Target, the chaperone NapD from Burkholderiales: MSGEPQRRGDEIHIAGSLVHARLAEVAQVCAAIATLPNADVVQASVDGRLVVVLEAGSARDIVAVLDEIRNLPGVLNVALVYQHAEPTAAMLEEMTP

Starting binder, an 81-residue minibinder: SNSEEILTFLVILEVAKRFLKRFEKKFKKKGKKSKKAKKKKEEFREFLKNLEEEIEKGIIFDDKSIAKELKDFITILKALR

Backbone model:
């Protein structure tokens, strides 16, 4: 029945970040991000800030992708704006401390 | 003057949309016995759609208040699964 192990497919880590790219290198940065696992550029502003959504099966993978983006040529800054994670443990109270 | 707030809001909105999409995929496999969970998902989907349309019209909201509402709603959906 619905007794699937909570470890498989129950772990959802979704993060949103603002990536500030040098204006002349925005296209290069977008292309590089497109090669990364589980990262999508979904919006871009005229001043070179990119809205990048990350999703992965663990928080560690989210952090790893953010670090890779920070090291891309043309990236000036990466700010994590919002993250939602679903721990699979029996955490029944509000997730926000 | 509010371009940073709009971008922040878009980030939160896109995260919420991605979460709902993943959540719907999981519910599709589990069956449809919880009418409360289905109703809450529809309410959240409608909320996101209206919010996105208002952003497209150039309406700017307080991004901290919206982020809290989105987080709270996602927490409710988790509790209903």
């Amino acid at each position: 029945m619905s007794g699937e192990p909570q470890r498989r497919g129950d772990e959802i880590h979704i993060a949103g970040s603002l990536v500030h790219a040098r204006l002349a290198e925005v296209a290069q940065v977008c292309a590089a991000i497109a090669t990364l696992p589980n990262a999508d550029v979904v919006q871009a502003s005229v001043d070179g800030r990119l809205v990048v959504v990350l999703e992965a099966g663990s928080a560690r993978d989210i952090v790893a992708v953010l670090d890779e983006i920070r090291n891309l040529p043309g990236v000036l800054n990466v700010a994590l704006v919002y993250q939602h994670a679903e721990p699979t443990a029996a955490m029944l109270e509000e997730m926000t401390p | 003057s509010n371009s940073e707030e709009i971008l922040t809001f878009l980030v939160i909105l896109e995260v919420a949309k991605r979460f709902l999409k993943r959540f719907e995929k999981k519910f599709k496999k589990k069956g449809k016995k919880s009418k409360k969970a289905k109703k809450k998902k529809e309410e959240f989907r409608e909320f996101l759609k209206n919010l996105e349309e208002e952003i497209e019209k150039g309406i700017i909201f307080d991004d901290k208040s919206i982020a809290k509402e989105l987080k709270d709603f996602i927490t409710i959906l988790k509790a209903l699964r």

The site is mostly a face of β-strands, with hydrophobic target residues such as Ile14, Val51, Val81 and Tyr82 bordered by charged ones such as Asp40, Arg49, Glu55 and Glu86. The binder's first helix lies across it.

All structures and binding outcomes here come from modeled complexes, not from measurements. Each trial mutates the best design so far, called the template, which changes only where stated. Residues belong to the binder unless marked as the target's.

## Trial 1: T8I/K26F

Thr8 grazes target Val81, and Lys26 has no steady contact. The variant is predicted to bind about as well as the template. Ile8 packs against target Val81 and the binder shifts, but Phe26 finds no partner. The added contact brings no evident gain.

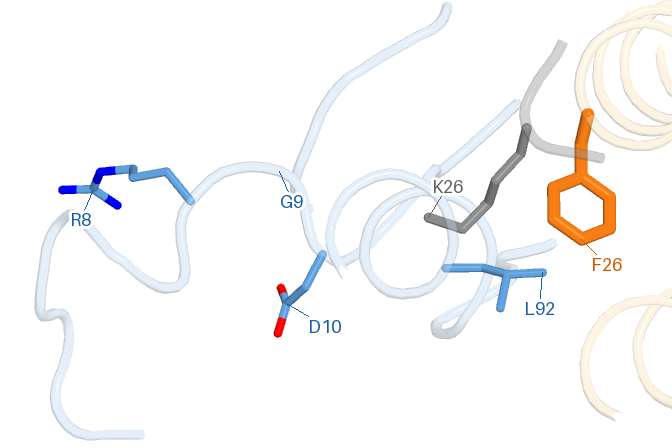
K26F near target Asp10 and Leu92, with the old side chain gray, the new one orange and target residues blue. In every panel, a dashed line is a polar contact in that particular model; only those that persist from model to model count as bonds in the text.

## Trial 2: V15A/F19I

Val15 rests on target Ile14, Ala15 and Tyr82, and Phe19 on target Ile12, Ile14, His84 and Glu86. When both are mutated, the modeled complex is about as tight. Ala15 keeps only target Tyr82, while Ile19 touches target Ile14, Tyr82 and His84. A shift in pose may accommodate these smaller, still nonpolar side chains.

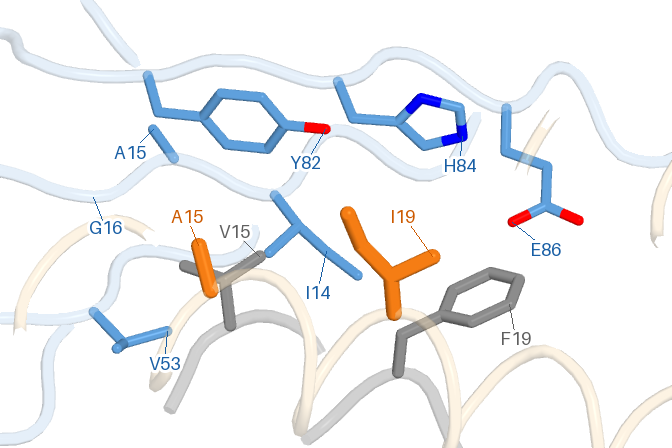
V15A/F19I with target Ile14, Tyr82 and His84.

## Trial 3: S3N/I12F/F19N

Ser3 brushes target Arg49, Ile12 packs against target Tyr82, and Phe19 covers the patch around target Ile14. With these mutations in place, the binder is predicted to underperform the template. No reliable complex emerges. Polar Asn19 may suit that patch poorly, or Phe12 may crowd its neighbors.

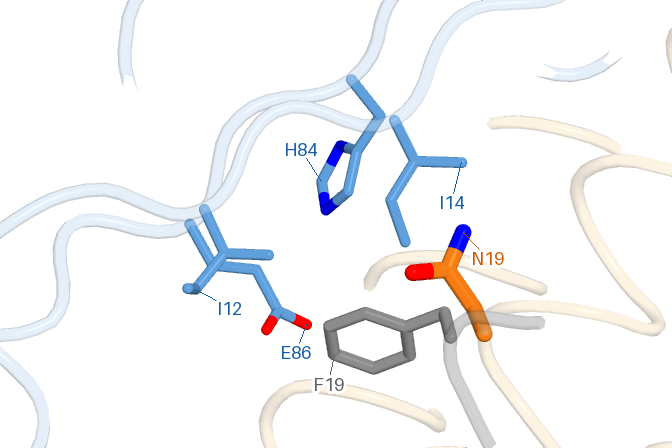
F19N with target Ile12, Ile14, His84 and Glu86.

## Trial 4: L10A/R81L

Leu10 lies against target Gln43, and Arg81 has no stable partner. The mutations leave the predicted hold on the target essentially as it was. Ala10 barely reaches target Gln43, and Leu81 skims target Leu92. The Leu10 contact therefore seems peripheral.

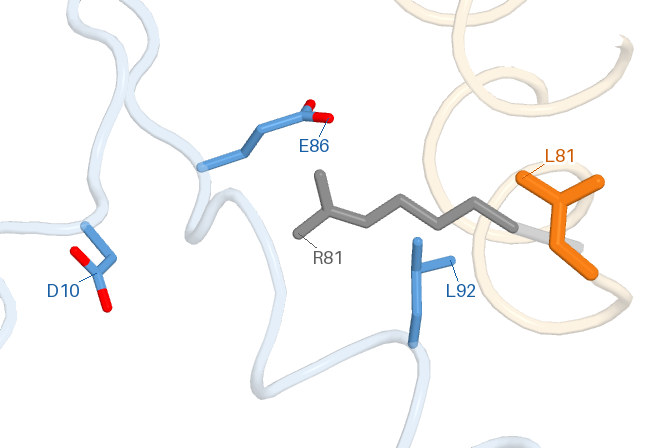
R81L near target Glu86 and Leu92.

## Trial 5: E4V/R18A/F19M

Glu4 forms a salt bridge with target Arg49. Arg18 bridges target Asp40 and Glu55 and packs on target Ile14 and Val53, next to Phe19's patch. Predicted binding deteriorates after these mutations, and the binder's placement becomes uncertain. Removing the salt bridges and an aromatic ring together is plausibly costly, though their shares cannot be separated.

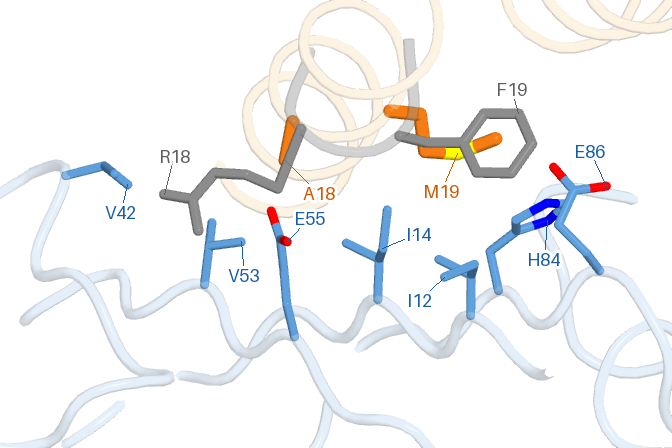
R18A/F19M with target Ile14, Val53, Glu55 and His84.

## Trial 6: F23Y/T75K

Phe23 only just reaches target Glu86, and Thr75 makes no lasting contact. The variant is expected to bind about as well as the template. In a shifted pose, Tyr23 and Arg22 pack against target Met91, while Lys75 stays unengaged. These contacts at the edge apparently add little.

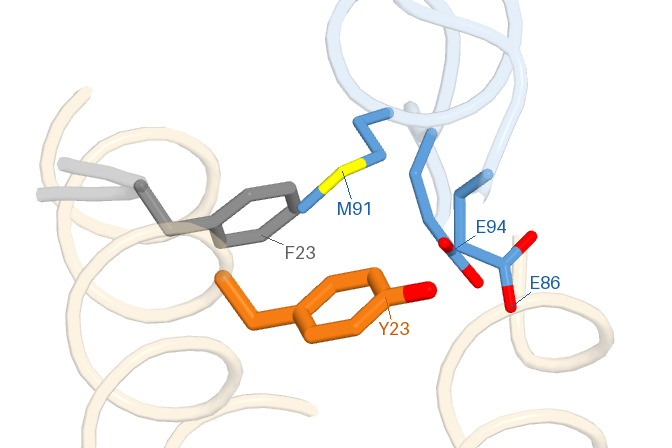
F23Y with target Glu86, Met91 and Glu94.

## Trial 7: E4F/R18W/F23P

Glu4 and Arg18 hold their salt bridges, and Phe23 grazes target Glu86. When the three mutations are introduced, the complex is predicted to be far weaker, with no dependable pose. Aromatic rings cannot replace the charge pairs, and proline tends to break helices, so several causes are plausible.

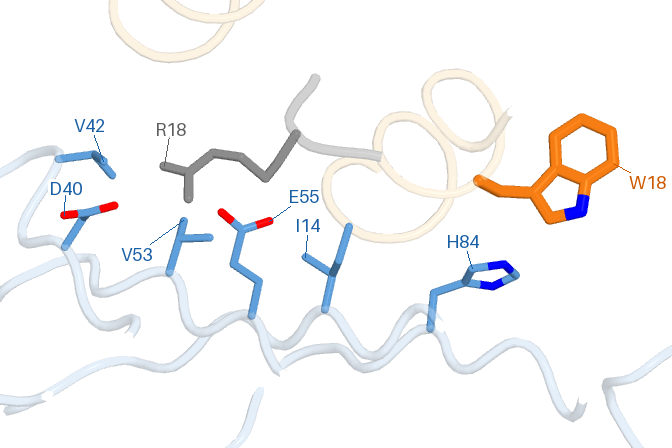
R18W laid onto the earlier design's pose, with target Asp40, Val53 and Glu55.

## Trial 8: V11A/K78R

Val11 sits on target Gly16, Leu18, Val51 and Val81, while Lys78 has no steady contact. With V11A/K78R in place, the binder is predicted to outperform the template, and replaces it. Ala11 keeps target Gly16 and Val81, and Leu7, Ile12 and Glu14 gain contacts, suggesting that a smaller residue lets the helix settle closer. Arg78, on the third helix, forms a salt bridge with target Glu86 and touches target Ala90. Either mutation could explain the gain.

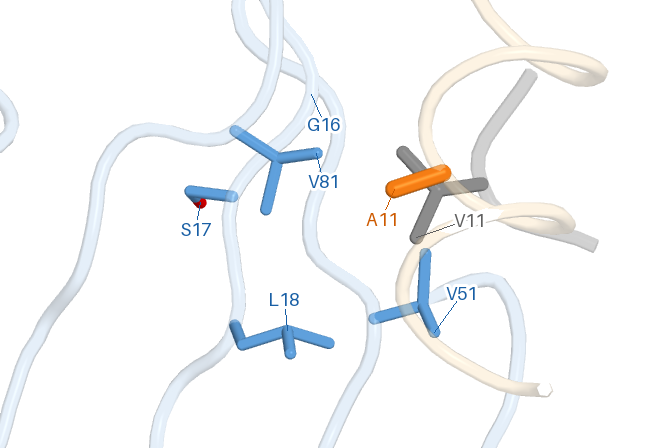
V11A with target Gly16, Leu18, Val51 and Val81.

## Trial 9: T8W/A11Y/I74L

Thr8 touches target Val81, Ala11 target Gly16 and Val81, and Ile74 target Glu86. These mutations leave the predicted hold far looser, and the complex cannot be modeled with confidence. Two large rings probably do not fit where the helix runs close to the strands, though I74L may contribute.

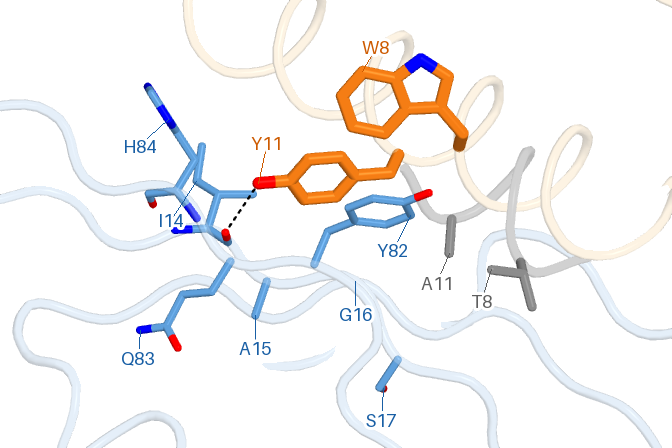
T8W/A11Y with target Ala15, Gly16 and Tyr82.

## Trial 10: F19K

Phe19 now packs against target Ile14, His84, Ala85 and Glu86. Predicted binding deteriorates after F19K. Lys19 gains a hydrogen bond to target His84 and a salt bridge with target Glu86, but loses target Ile14, and Phe23 and Lys26 slip off target Met91. The polar bonds apparently cannot repay the lost nonpolar packing.

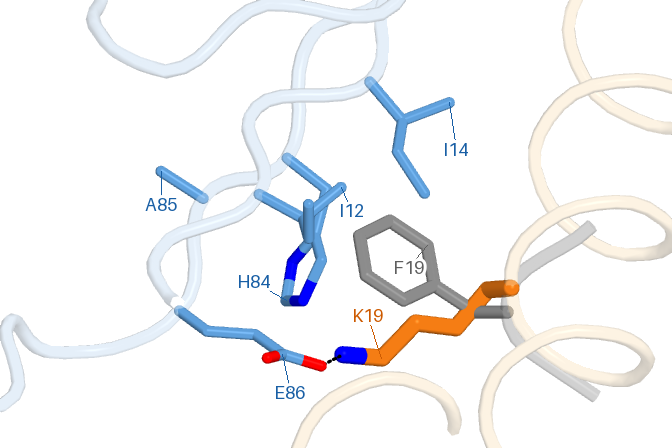
F19K with target Ile14, His84, Ala85 and Glu86.

## Trial 11: F23Y/S65E/K71E

Phe23 lies on target Glu86 and Met91, Lys71 lies on target His84, and Ser65 has no steady partner. The variant is predicted to bind better and becomes the template. Tyr23 hydrogen-bonds to target Glu86 and Glu71 to target Tyr82, while Glu65 remains free. Both bonds are added with packing preserved, which may explain the gain. F23Y brought no benefit in trial 6, so its surroundings or its companions probably matter.

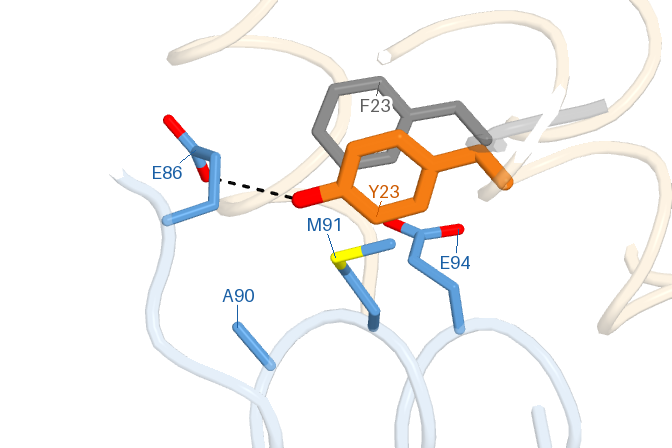
F23Y with target Glu86, Ala90 and Met91.

## Trial 12: A67I

Ala67, on the third helix, touches target Tyr82. When A67I is introduced, the modeled complex is far tighter, and this design becomes the template. Ile67 meets the same ring, and Glu71 gains a hydrogen bond to target His84. The larger hydrophobic side chain likely covers the ring more fully and steadies the helix.

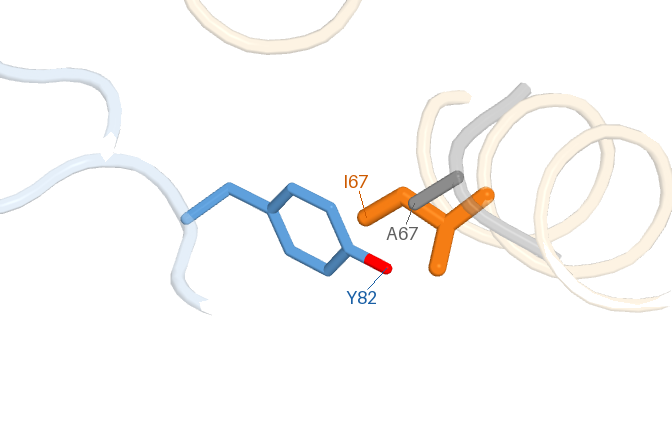
A67I beside target Tyr82.

## Trial 13: F27R

Phe27 rests against target Glu93. With F27R in place, the binder is predicted to fall far below the template. Arg27 barely reaches target Glu94, the pose shifts, and Ile12 and Ile67 both lose target Tyr82. Such distant effects suggest that Phe27 helps organize the binder's own helices.

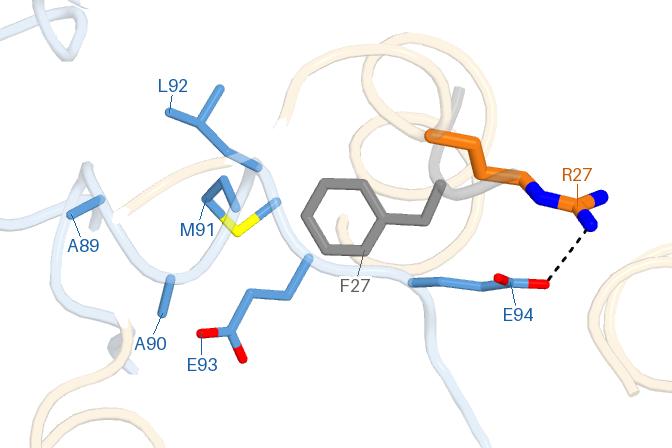
F27R near target Leu92, Glu93 and Glu94.

## Trial 14: K26F/E56R/L70I

Lys26 touches target Glu93, while Glu56 and Leu70 have no steady contacts. The mutations leave the predicted hold tighter, giving a new template. Phe26 packs on target Ala90, which Tyr23 releases, and Arg56 hydrogen-bonds to target Gln43. Ile70 stays off the interface. Either new contact could help, and unlike in trial 1, the Phe26 ring has a nonpolar partner.

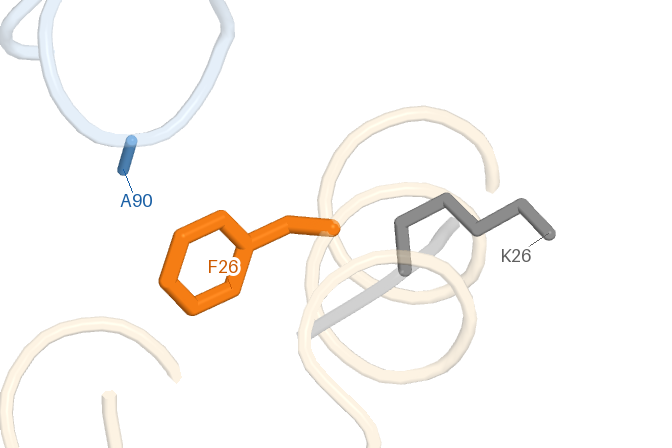
K26F beside target Ala90, with the old binder laid onto the new pose.

## Trial 15: E4R/K30R/R81M

Glu4 now simply packs against target Arg49, Arg81 touches target Ala90, and Lys30 is unengaged. Predicted binding remains comparable after these mutations. Arg4 still lies on target Arg49 despite the like charge, Met81 brushes target Met91, and Arg30 finds no partner. Charge at position 4 seems unimportant here, perhaps because water screens it.

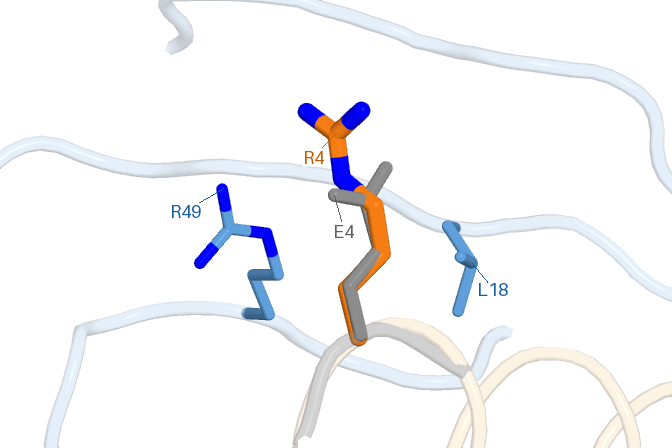
E4R with target Leu18 and Arg49.

## Trial 16: L10F/I12T/F27R

Leu10 packs on target Gln43 and Ile12 on target Val81 and Tyr82, while Phe27 no longer has a steady target contact. The variant is predicted to bind far worse. Phe10 only grazes target Gln43 and Val51, Thr12 keeps just target Tyr82, and Arg56 loses its hydrogen bond. Arg27 again skims target Glu94. F27R is the leading suspect, given its effect alone.

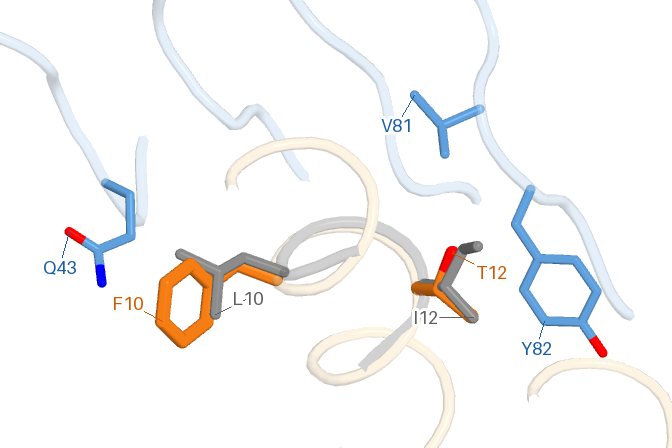
L10F/I12T with target Gln43, Val81 and Tyr82.

## Trial 17: E4I/F9L/I12T

Glu4 touches target Arg49, Ile12 touches target Val81 and Tyr82, and Phe9 has no lasting contact. When these mutations are introduced, the modeled complex is about as tight. Ile4 moves to target Leu18, Leu9 stays free, and Thr12 retains target Tyr82. I12T is tolerated here, so it is unlikely to be the main cause of the previous loss.

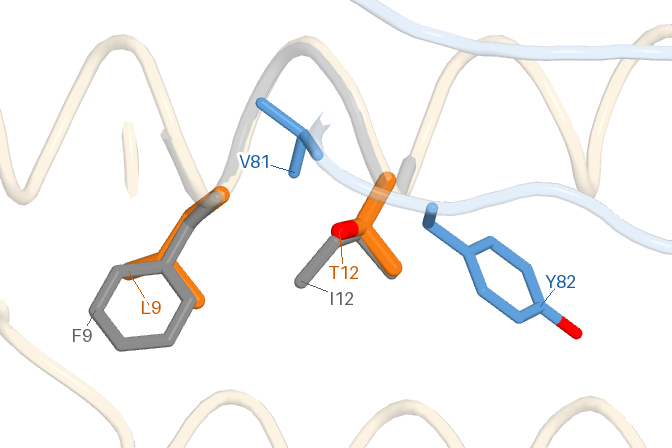
F9L/I12T with target Val81 and Tyr82.

## Trial 18: F27R/I74L

Phe27 has no steady target partner, and Ile74 packs against target His84 and Glu86. With both mutations in place, the binder is predicted to underperform the template by a wide margin. Leu74 loses both contacts, Arg27 barely meets target Glu94, and Phe26 trades target Ala90 for Leu92. Interface contacts do not explain the recurring cost of F27R, which may lie in the binder's fold. The share of I74L is unresolved.

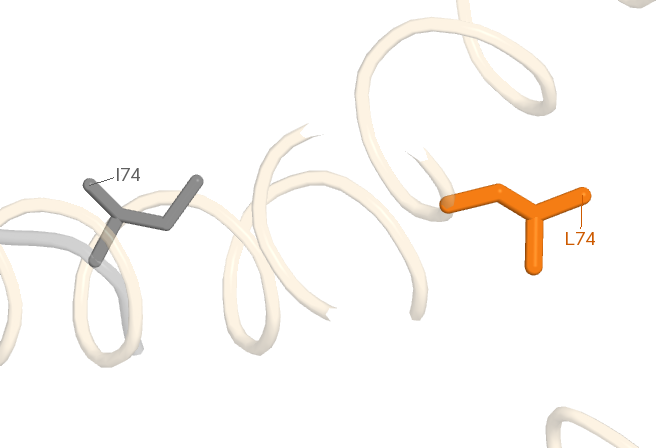
I74L, with the old binder laid onto the new pose and no target residue close enough to draw.

## The final design

The best design comes from trial 14 and carries V11A/F23Y/K26F/E56R/S65E/A67I/L70I/K71E/K78R. It is predicted to bind far better than the start, with a confidently modeled interface.

Final binder: SNSEEILTFLAILEVAKRFLKRYEKFFKKKGKKSKKAKKKKEEFREFLKNLEEEIRKGIIFDDKEIIKEIEDFITILRALR

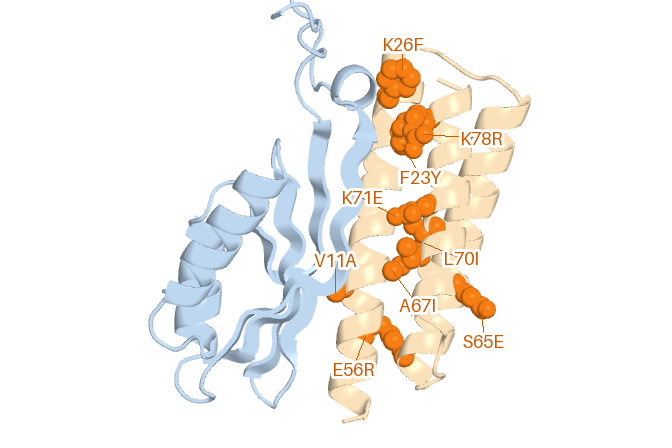
The final complex, with the target pale blue, the binder pale orange and side chains that differ from the start as orange spheres.

## What the target wants

Along the first helix, the predictions favor a small residue at position 11 over target Gly16, and a hydrophobic one at 19 against target Ile14. They also favor keeping Arg18 between target Asp40 and Glu55, though it is never mutated alone.

On the third helix, the clearest predicted gain is Ile67 against target Tyr82. Glu71 adds hydrogen bonds to target Tyr82 and His84, with Ile74 packing nearby. Arg78 and Tyr23 engage target Glu86, Phe26 covers target Ala90, and Arg56 reaches target Gln43. These additions, Ile67 aside, are supported only in combination.

Positions 4 and 81 appear permissive. The predictions argue against lysine at 19 and arginine at 27, and more tentatively against paired bulky rings at 8 and 11 or proline within the first helix. They favor keeping Phe27, even though it makes no steady contact with the target in the final complex.